The target was an Hpt domain-containing protein from Micrococcales, and the sequence used may represent a single domain of it. The site was a largely helical surface, with hydrophobic side chains bordered by charged and polar ones.

Target sequence: MGARTCWEAMVTTGGDDAAGPDLPDLSGLVEQMGDEALAADIVEVYLDALPERVEALEAARGGVREDTVRVAHSLKSASALVGLGALSARSAALEATAKTPDDTVPGLLEEVLSLTGPAEAGLREWLGAHGRSH

Starting binder, a 122-residue nanobody (VHH): QVQLQESGGGLVQPGGSLRLSCAASGFTLIDYFNSWVRQAPGEGREWVSSISEDDDSAYYDDSVKGRFTIARDNVKNTLYLLMDSLKSDDTAVYYCTTFGIDPETGRPLVVWGQGTQVTVSS

This is the structural model for those sequences.
């Protein structure tokens, strides 16, 4: 069990069922933008948008399949950008599975929801380590 | 080949208005997170505004809130920044940028435009 990222420890279930903050991998975004402060701004925008995405996912629990696909796609893309690999991967699975009727969709939806808290905590920890308060 | 191309910058007096455009080619803007970023002379790059993929949720830096409006035209595949009540502090090069995942490699991709100069006379 390494101290690489909290989200990797959580998804392996090697450490605990109440995982600490996920540690996002922002190295790709920082490299592509060439500016750590600008990458932090994008992380803050992600955090500002996350409550609406969570609310949309919760609303999709009894809604139409197309809403599940749409919000899962949004989470997949945004989470990958900010280096939240676990949330992105599970959102991608939800997106793909929800495109057709499938009895596993409710379980996948709850799994994605369960990852959003740790993901938020990991991003806030990263921001704090880079001189930001959000 | 993916590209972003900005236009619409220029010289304007304080209190004036401009509309910046950012035409995307090689990809579809609505699938990605789209942003405006600016850089004043001698300063680092500063986030201005973003619009979420798939819906129209818009986000603004406090310094431009109420004065600037971000919009996306999905038919024209073009991002806009409508700037009203311009101040000298808004003088900068404005860049369009798009954040997402390169569909061919699966890796994070940030696409930048060339920038368009906005000068508010002081």
């Amino acid at each position: 069990m390494g101290a690489r990222t909290c989200w990797e420890a959580m998804v392996t279930t090697g450490g605990d069922d109440a995982a600490g903050p996920d540690l996002p991998d922002l190295s790709g975004l920082v490299e592509q933008m060439g500016d750590e402060a600008l990458a932090a701004d994008i992380v803050e925008v992600y955090l500002d948008a996350l409550p609406e995405r969570v609310e949309a996912l919760e609303a999709a629990r009894g809604g139409v399949r197309e809403d599940t696909v749409r919000v899962a796609h949004s989470l997949k893309s945004a989470s990958a950008l900010v280096g939240l690999g676990a949330l992105s991967a599970r959102s991608a699975a939800l997106e793909a599975t929800a495109k057709t009727p499938d009895d596993t969709v409710p379980g996948l939806l709850e799994e994605v929801l369960s990852l959003t808290g740790p993901a938020e905590a990991g991003l806030r920890e990263w921001l704090g380590a880079h001189g930001r308060s959000h | 080949q993916v590209q972003l191309q900005e236009s619409g910058g220029g010289l304007v007096q304080p209190g004036g208005s401009l509309r910046l455009s950012c035409a995307a080619s090689g990809f579809t803007l609505i699938d990605y997170f789209n942003s405006w970023v600016r850089q004043a002379p001698g300063e680092g790059r500063e986030w201005v505004s973003s619009i979420s993929e798939d819906d129209d949720s818009a986000y603004y830096d406090d310094s431009v809130k109420g004065r600037f409006t971000i919009a996306r035209d999905n038919v024209k595949n073009t991002l806009y920044l409508l700037m009203d009540s311009l101040k000298s502090d808004d003088t900068a090069v404005y860049y369009c940028t798009t954040f997402g995942i390169d569909p061919e490699t699966g890796r994070p991709l940030v696409v930048w435009g060339q920038g368009t100069q906005v000068t508010v006379s002081s």

Numbering ran sequentially along each chain, without an antibody scheme. In the starting model, the binder's framework residues V37, R45, W47 and W112 covered target M33, L38, D41 and V45, with CDR1 adding a contact to V45. CDR2 extended from target V45 to E52, R53, R70 and S74, while CDR3 met target Q32, M33, I42, A80 and L81.

All structures and effects on binding were computed estimates, and none was tested experimentally. Each mutant was built on and compared with the baseline, the best design up to that point.

## Mutant 1: S35G+Y59F

S35G+Y59F was predicted to bind more weakly than the starting design. In CDR1, S35 had only grazed target I42, whereas Y59 in CDR2 had rested against target V45, D48 and A49 and hydrogen-bonded to E52. Phenylalanine lacks the hydroxyl for that bond, and glycine can loosen a backbone. Either could have mattered, but the mutant had no reliable binding pose to inspect.

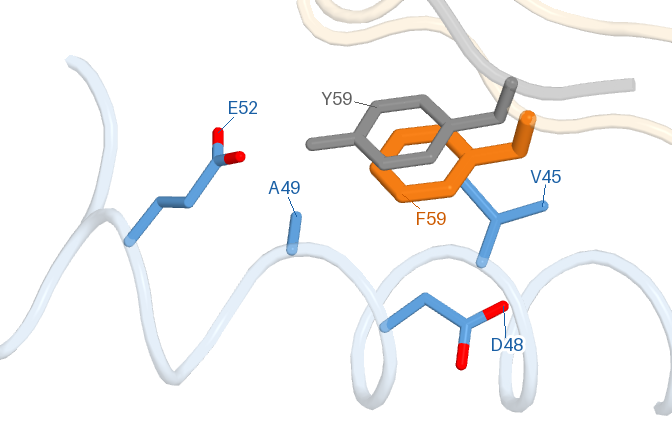
Y59F beside target V45, D48, A49 and E52, with the old side chain gray, the new one orange and target residues blue. Dashes in these pictures mark polar contacts in a single prediction; the text follows the consensus of the predictions, so the two can differ.

## Mutant 2: S35D

S35D was expected to hurt binding severely. The complex could not be modelled with confidence, so the new contacts were unknown. Since serine had sat at the edge of target I42, a plausible cost was placing a carboxylate in a sheltered, nonpolar spot.

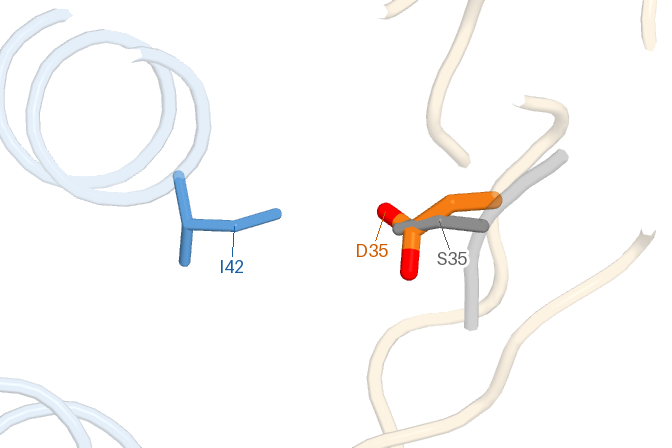
S35D next to target I42.

## Mutant 3: S35Y

With S35Y, predicted binding weakened, and again no dependable pose emerged. The large ring may not have fitted the space near target I42. Together with the aspartate result, this suggested that the position suited a small, neutral side chain.

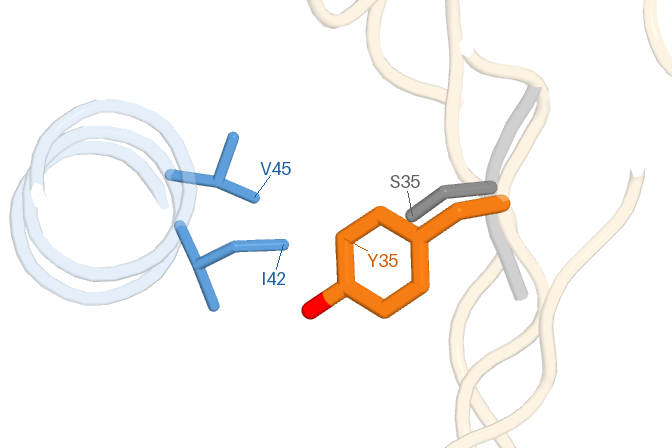
S35Y with target I42 and V45.

## Mutant 4: Y59L

Y59L was predicted to bind far more weakly. Tyrosine had offered a flat face to target V45, D48 and A49 and a hydroxyl to E52, and the shorter, branched leucine could supply neither. That explanation remained tentative because the mutant's placement was uncertain.

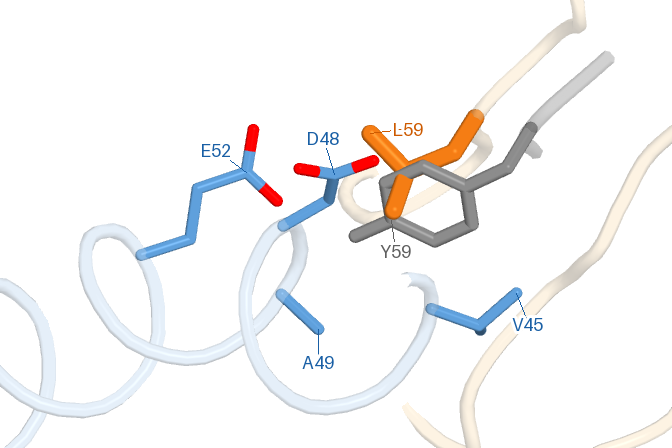
Y59L near target V45, D48, A49 and E52.

## Mutant 5: E53H

The CDR2 change E53H was expected to hurt, leaving the starting design as the baseline. Binder E53 had formed a salt bridge with target R53 and a hydrogen bond with target S74. No trustworthy pose was obtained for histidine, but losing the negative charge opposite an arginine was a likely cost.

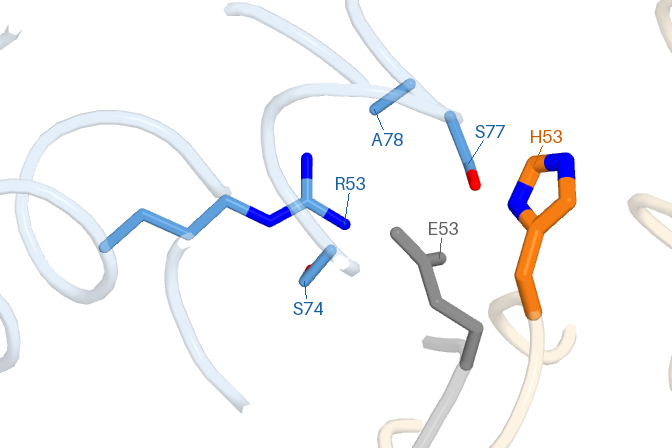
E53H among target R53, S74, S77 and A78.

## Mutant 6: D54Y

D54Y was predicted to bind much more tightly and became the baseline. Aspartate at this CDR2 position had touched only target R70, without forming a salt bridge. Tyrosine kept that contact and also reached target A56, V71 and S74. The ring probably buried nonpolar surface that aspartate had left uncovered: a neighboring arginine need not call for an acid, since its long side chain can also support an aromatic ring.

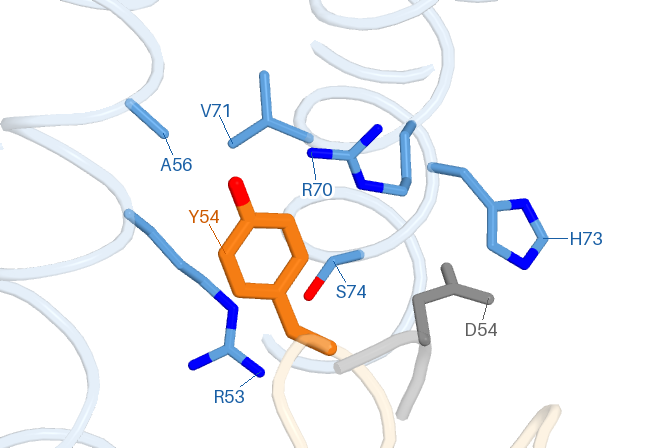
D54Y with target R53, A56, R70, V71, H73 and S74.

## Mutant 7: P108I

P108I left predicted binding about the same and was not kept. In CDR3, proline had contacted target L81. Isoleucine added target G28 and L29, along with a backbone hydrogen bond to Q32. The extra contacts did not explain the neutral result, although losing proline's rigidity may have offset them.

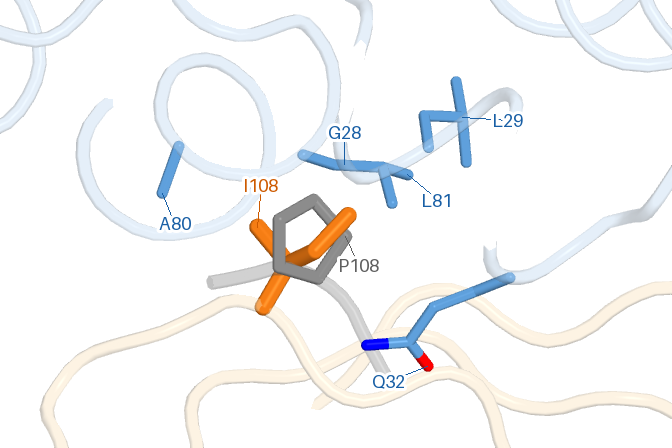
P108I beside target G28, L29, Q32, A80 and L81.

## Mutant 8: S57R

The modelled interface deteriorated with S57R. In CDR2, serine's hydrogen bond to target E52 gave way to a salt bridge and packing against the same residue. Elsewhere, binder I101 gained a backbone hydrogen bond to target S77, while binder V110 lost one to target Q32. The new charge pair may not have repaid the cost of immobilizing a long side chain and disturbing CDR3.

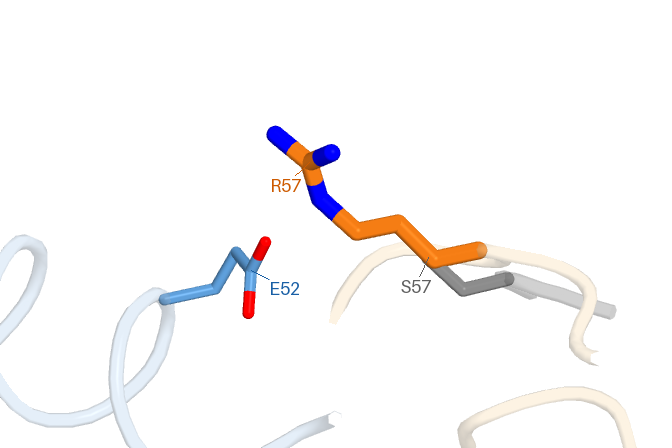
S57R next to target E52.

## Mutant 9: Y59R

Y59R was predicted to weaken binding. Arginine lay against target D48 and hydrogen-bonded to its backbone, but gave up tyrosine's contacts with target V45 and A49. Covering those nonpolar residues appeared to be worth more than the added polar bond.

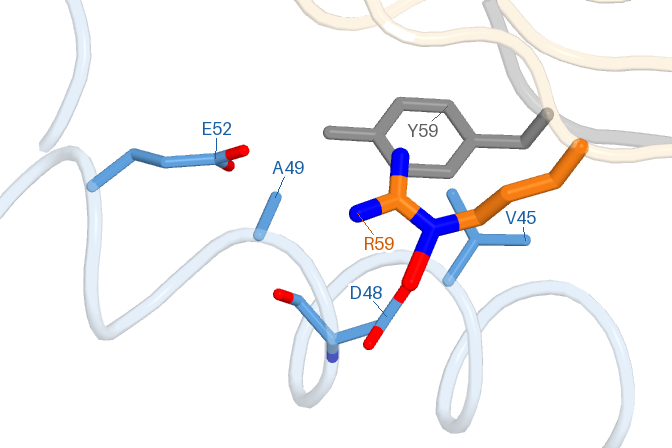
Y59R with target V45, D48, A49 and E52.

## Mutant 10: F99L

The modelled interface improved with F99L, which joined D54Y in the baseline. Phenylalanine in CDR3 had touched target L29, M33, I42 and L81. Leucine retained only I42 and L81 in this model, while binder I101 gained contact with target L81. The smaller side chain may have let the loop settle more comfortably on the hydrophobic patch, despite its own shorter reach.

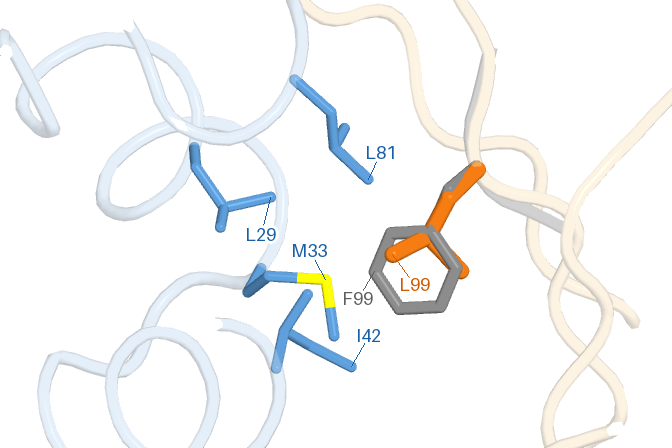
F99L among target L29, M33, I42 and L81.

## Mutant 11: Y59N

Y59N was expected to hurt binding. Asparagine still reached target V45 but lost D48 and A49. Like the leucine and arginine results, this pointed to a need for tyrosine's broad ring along that stretch of helix.

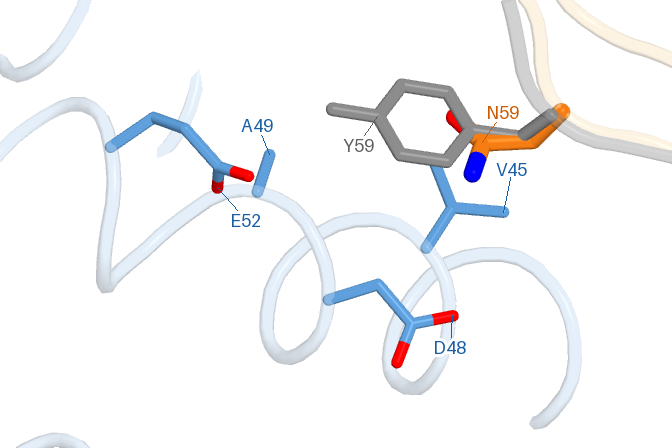
Y59N beside target V45, D48, A49 and E52.

## Mutant 12: S52T+Y54F

S52T+Y54F was predicted to bind more tightly, and both CDR2 changes were carried forward. Binder S52 had hydrogen-bonded to target R53, whereas threonine only brushed target A49 and R53. Binder F54 preserved tyrosine's contacts with target R53, A56, R70, V71 and S74, and its backbone gained a hydrogen bond to R70.

Further away, binder F33 reached target I42, binder S50 met target V45, and binder R107 hydrogen-bonded to target S27. The nanobody may have seated itself better overall, but neither change could be credited alone.

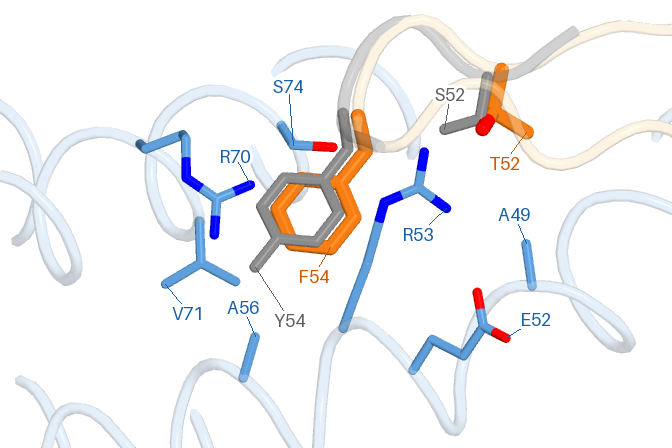
S52T+Y54F with target A49, E52, R53, A56, R70, V71 and S74.

## Mutant 13: R107G

Predicted binding was essentially unchanged by R107G, so the baseline kept arginine. The change removed a CDR3 salt bridge to target D25 and a hydrogen bond to target S27, and glycine made no lasting contact in their place. Those bonds apparently contributed little net benefit, as is common where water competes for polar groups.

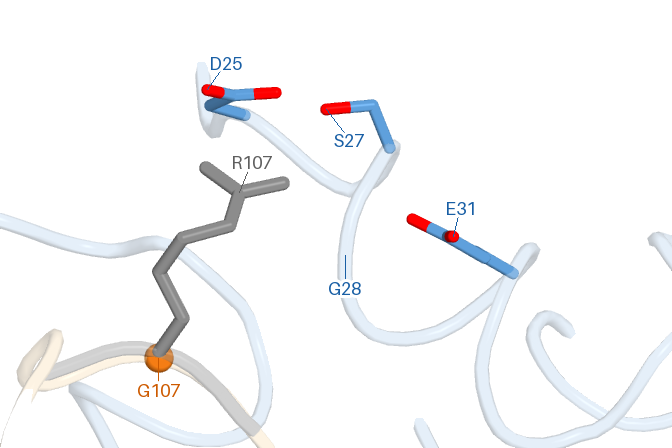
R107G near target D25, S27, G28 and E31.

## Mutant 14: L99F+P108E

With L99F+P108E, the modelled interface deteriorated sharply. In this baseline, binder L99 touched target M33, I42 and L81, and phenylalanine lost I42. Binder P108 had covered target G28, L29 and L81, where glutamate found no stable partner. Binder I101 also shifted from target L81 toward K76 and S77, and binder R107 lost its salt bridge.

Reversing the earlier F99L change and bringing a charge to a nonpolar patch could both have contributed, in unknown shares.

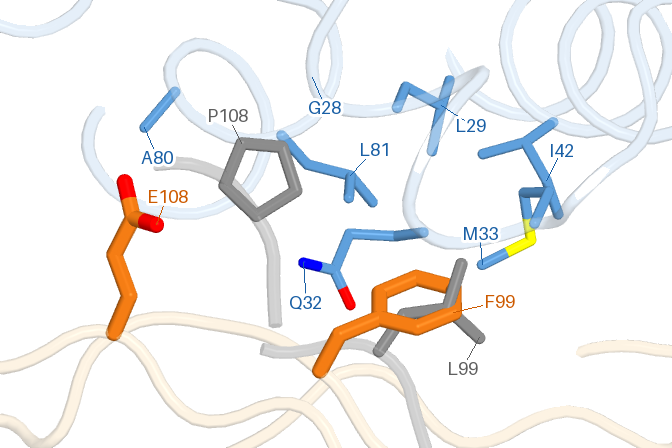
L99F+P108E with target G28, L29, Q32, M33, I42, A80 and L81.

## Mutant 15: Y59V+V110L

Y59V+V110L was predicted to bind much more weakly. Binder V59 kept target V45 but lost D48 and A49. In CDR3, L110 still lay against target Q32 and M33, but without the backbone hydrogen bond to Q32. Binder F54 also lost its contacts with target R53 and S74 and its bond to R70. The earlier tyrosine replacements made Y59V a likely contributor, while the effect of V110L alone stayed unknown.

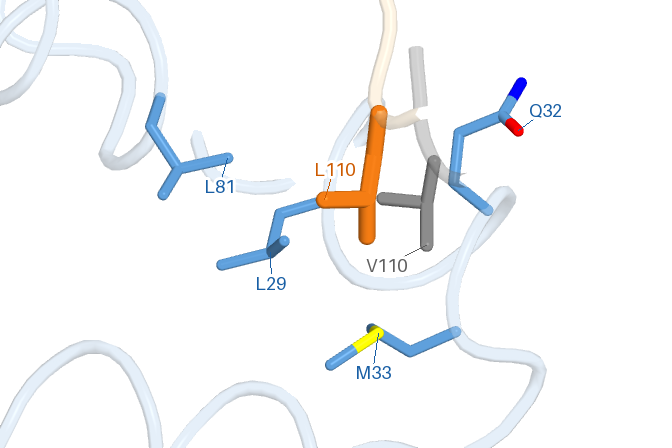
V110L beside target L29, Q32, M33 and L81.

## Mutant 16: P108A

P108A was expected to hurt. Alanine held on to target L29 but no longer reached G28 or L81. Because isoleucine had been tolerated on an earlier baseline, the position seemed to need enough nonpolar bulk to span this patch more than it needed proline itself.

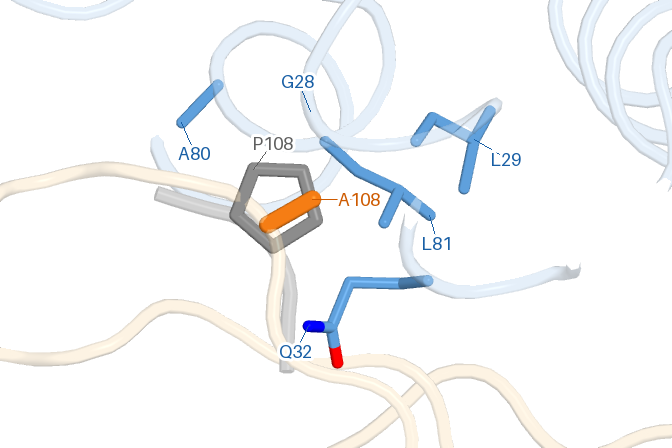
P108A with target G28, L29, Q32, A80 and L81.

## Mutant 17: F33N+V110R

Weaker binding was predicted for F33N+V110R. In CDR1, F33 had covered target I42 and V45, while asparagine touched target L81 instead. Binder R110 gained a salt bridge to target E31 but lost valine's contact with M33 and the backbone bond to Q32. CDR2 shifted too: E53 lost its hydrogen bond to target S74, and F54 exchanged target R53 and A56 for H73. Both changes traded hydrophobic coverage for polarity, a plausible cost that could not be assigned to either one.

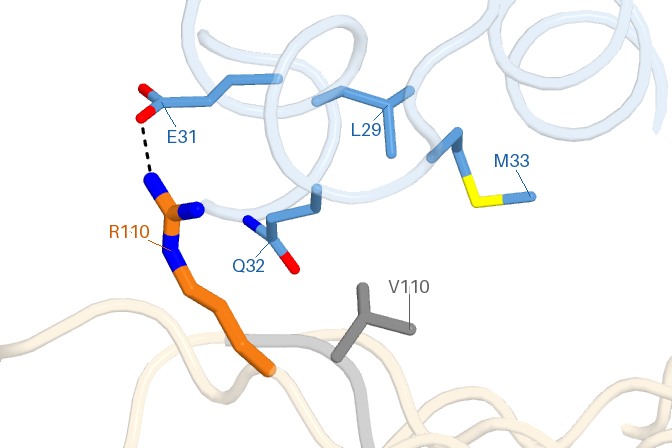
V110R near target L29, E31, Q32 and M33.

## The resulting design

The best design was mutant 12, which carried S52T+D54F+F99L relative to the start. It was predicted to bind far more tightly than the starting nanobody, and its interface was modelled with confidence.

Final sequence: QVQLQESGGGLVQPGGSLRLSCAASGFTLIDYFNSWVRQAPGEGREWVSSITEFDDSAYYDDSVKGRFTIARDNVKNTLYLLMDSLKSDDTAVYYCTTLGIDPETGRPLVVWGQGTQVTVSS

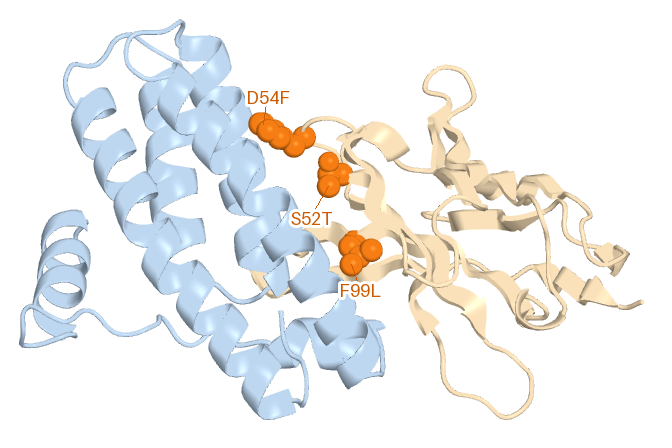
The whole final complex, with the target pale blue, the binder pale orange and side chains that differ from the start as orange spheres.

## What the target favored

The predictions favored aromatic rings at two CDR2 positions. A ring at binder 54, against target A56, R70, V71 and S74, brought the largest gain, and Y59 outperformed every replacement tried along target V45, D48 and A49. Nearby, the models preferred acidic E53 opposite target R53 and small, polar S57 opposite target E52. Binder T52 was supported only in combination with F54.

On the patch around target L29, M33, I42 and L81, the predictions favored medium-sized nonpolar side chains: leucine at binder 99 and proline or isoleucine at 108. Binder F33 and V110 extended this coverage, though they were changed only in pairs, and the framework contacts from V37, R45, W47 and W112 were never probed directly.

The models argued against charge or bulk at binder 35, removing the ring at 59, shrinking 108 to alanine and, less certainly, placing an acid there. New salt bridges came with no predicted gain, and the one from binder R107 was dispensable. Overall, the predictions favored well-fitted nonpolar coverage of the helices over additional charge pairs.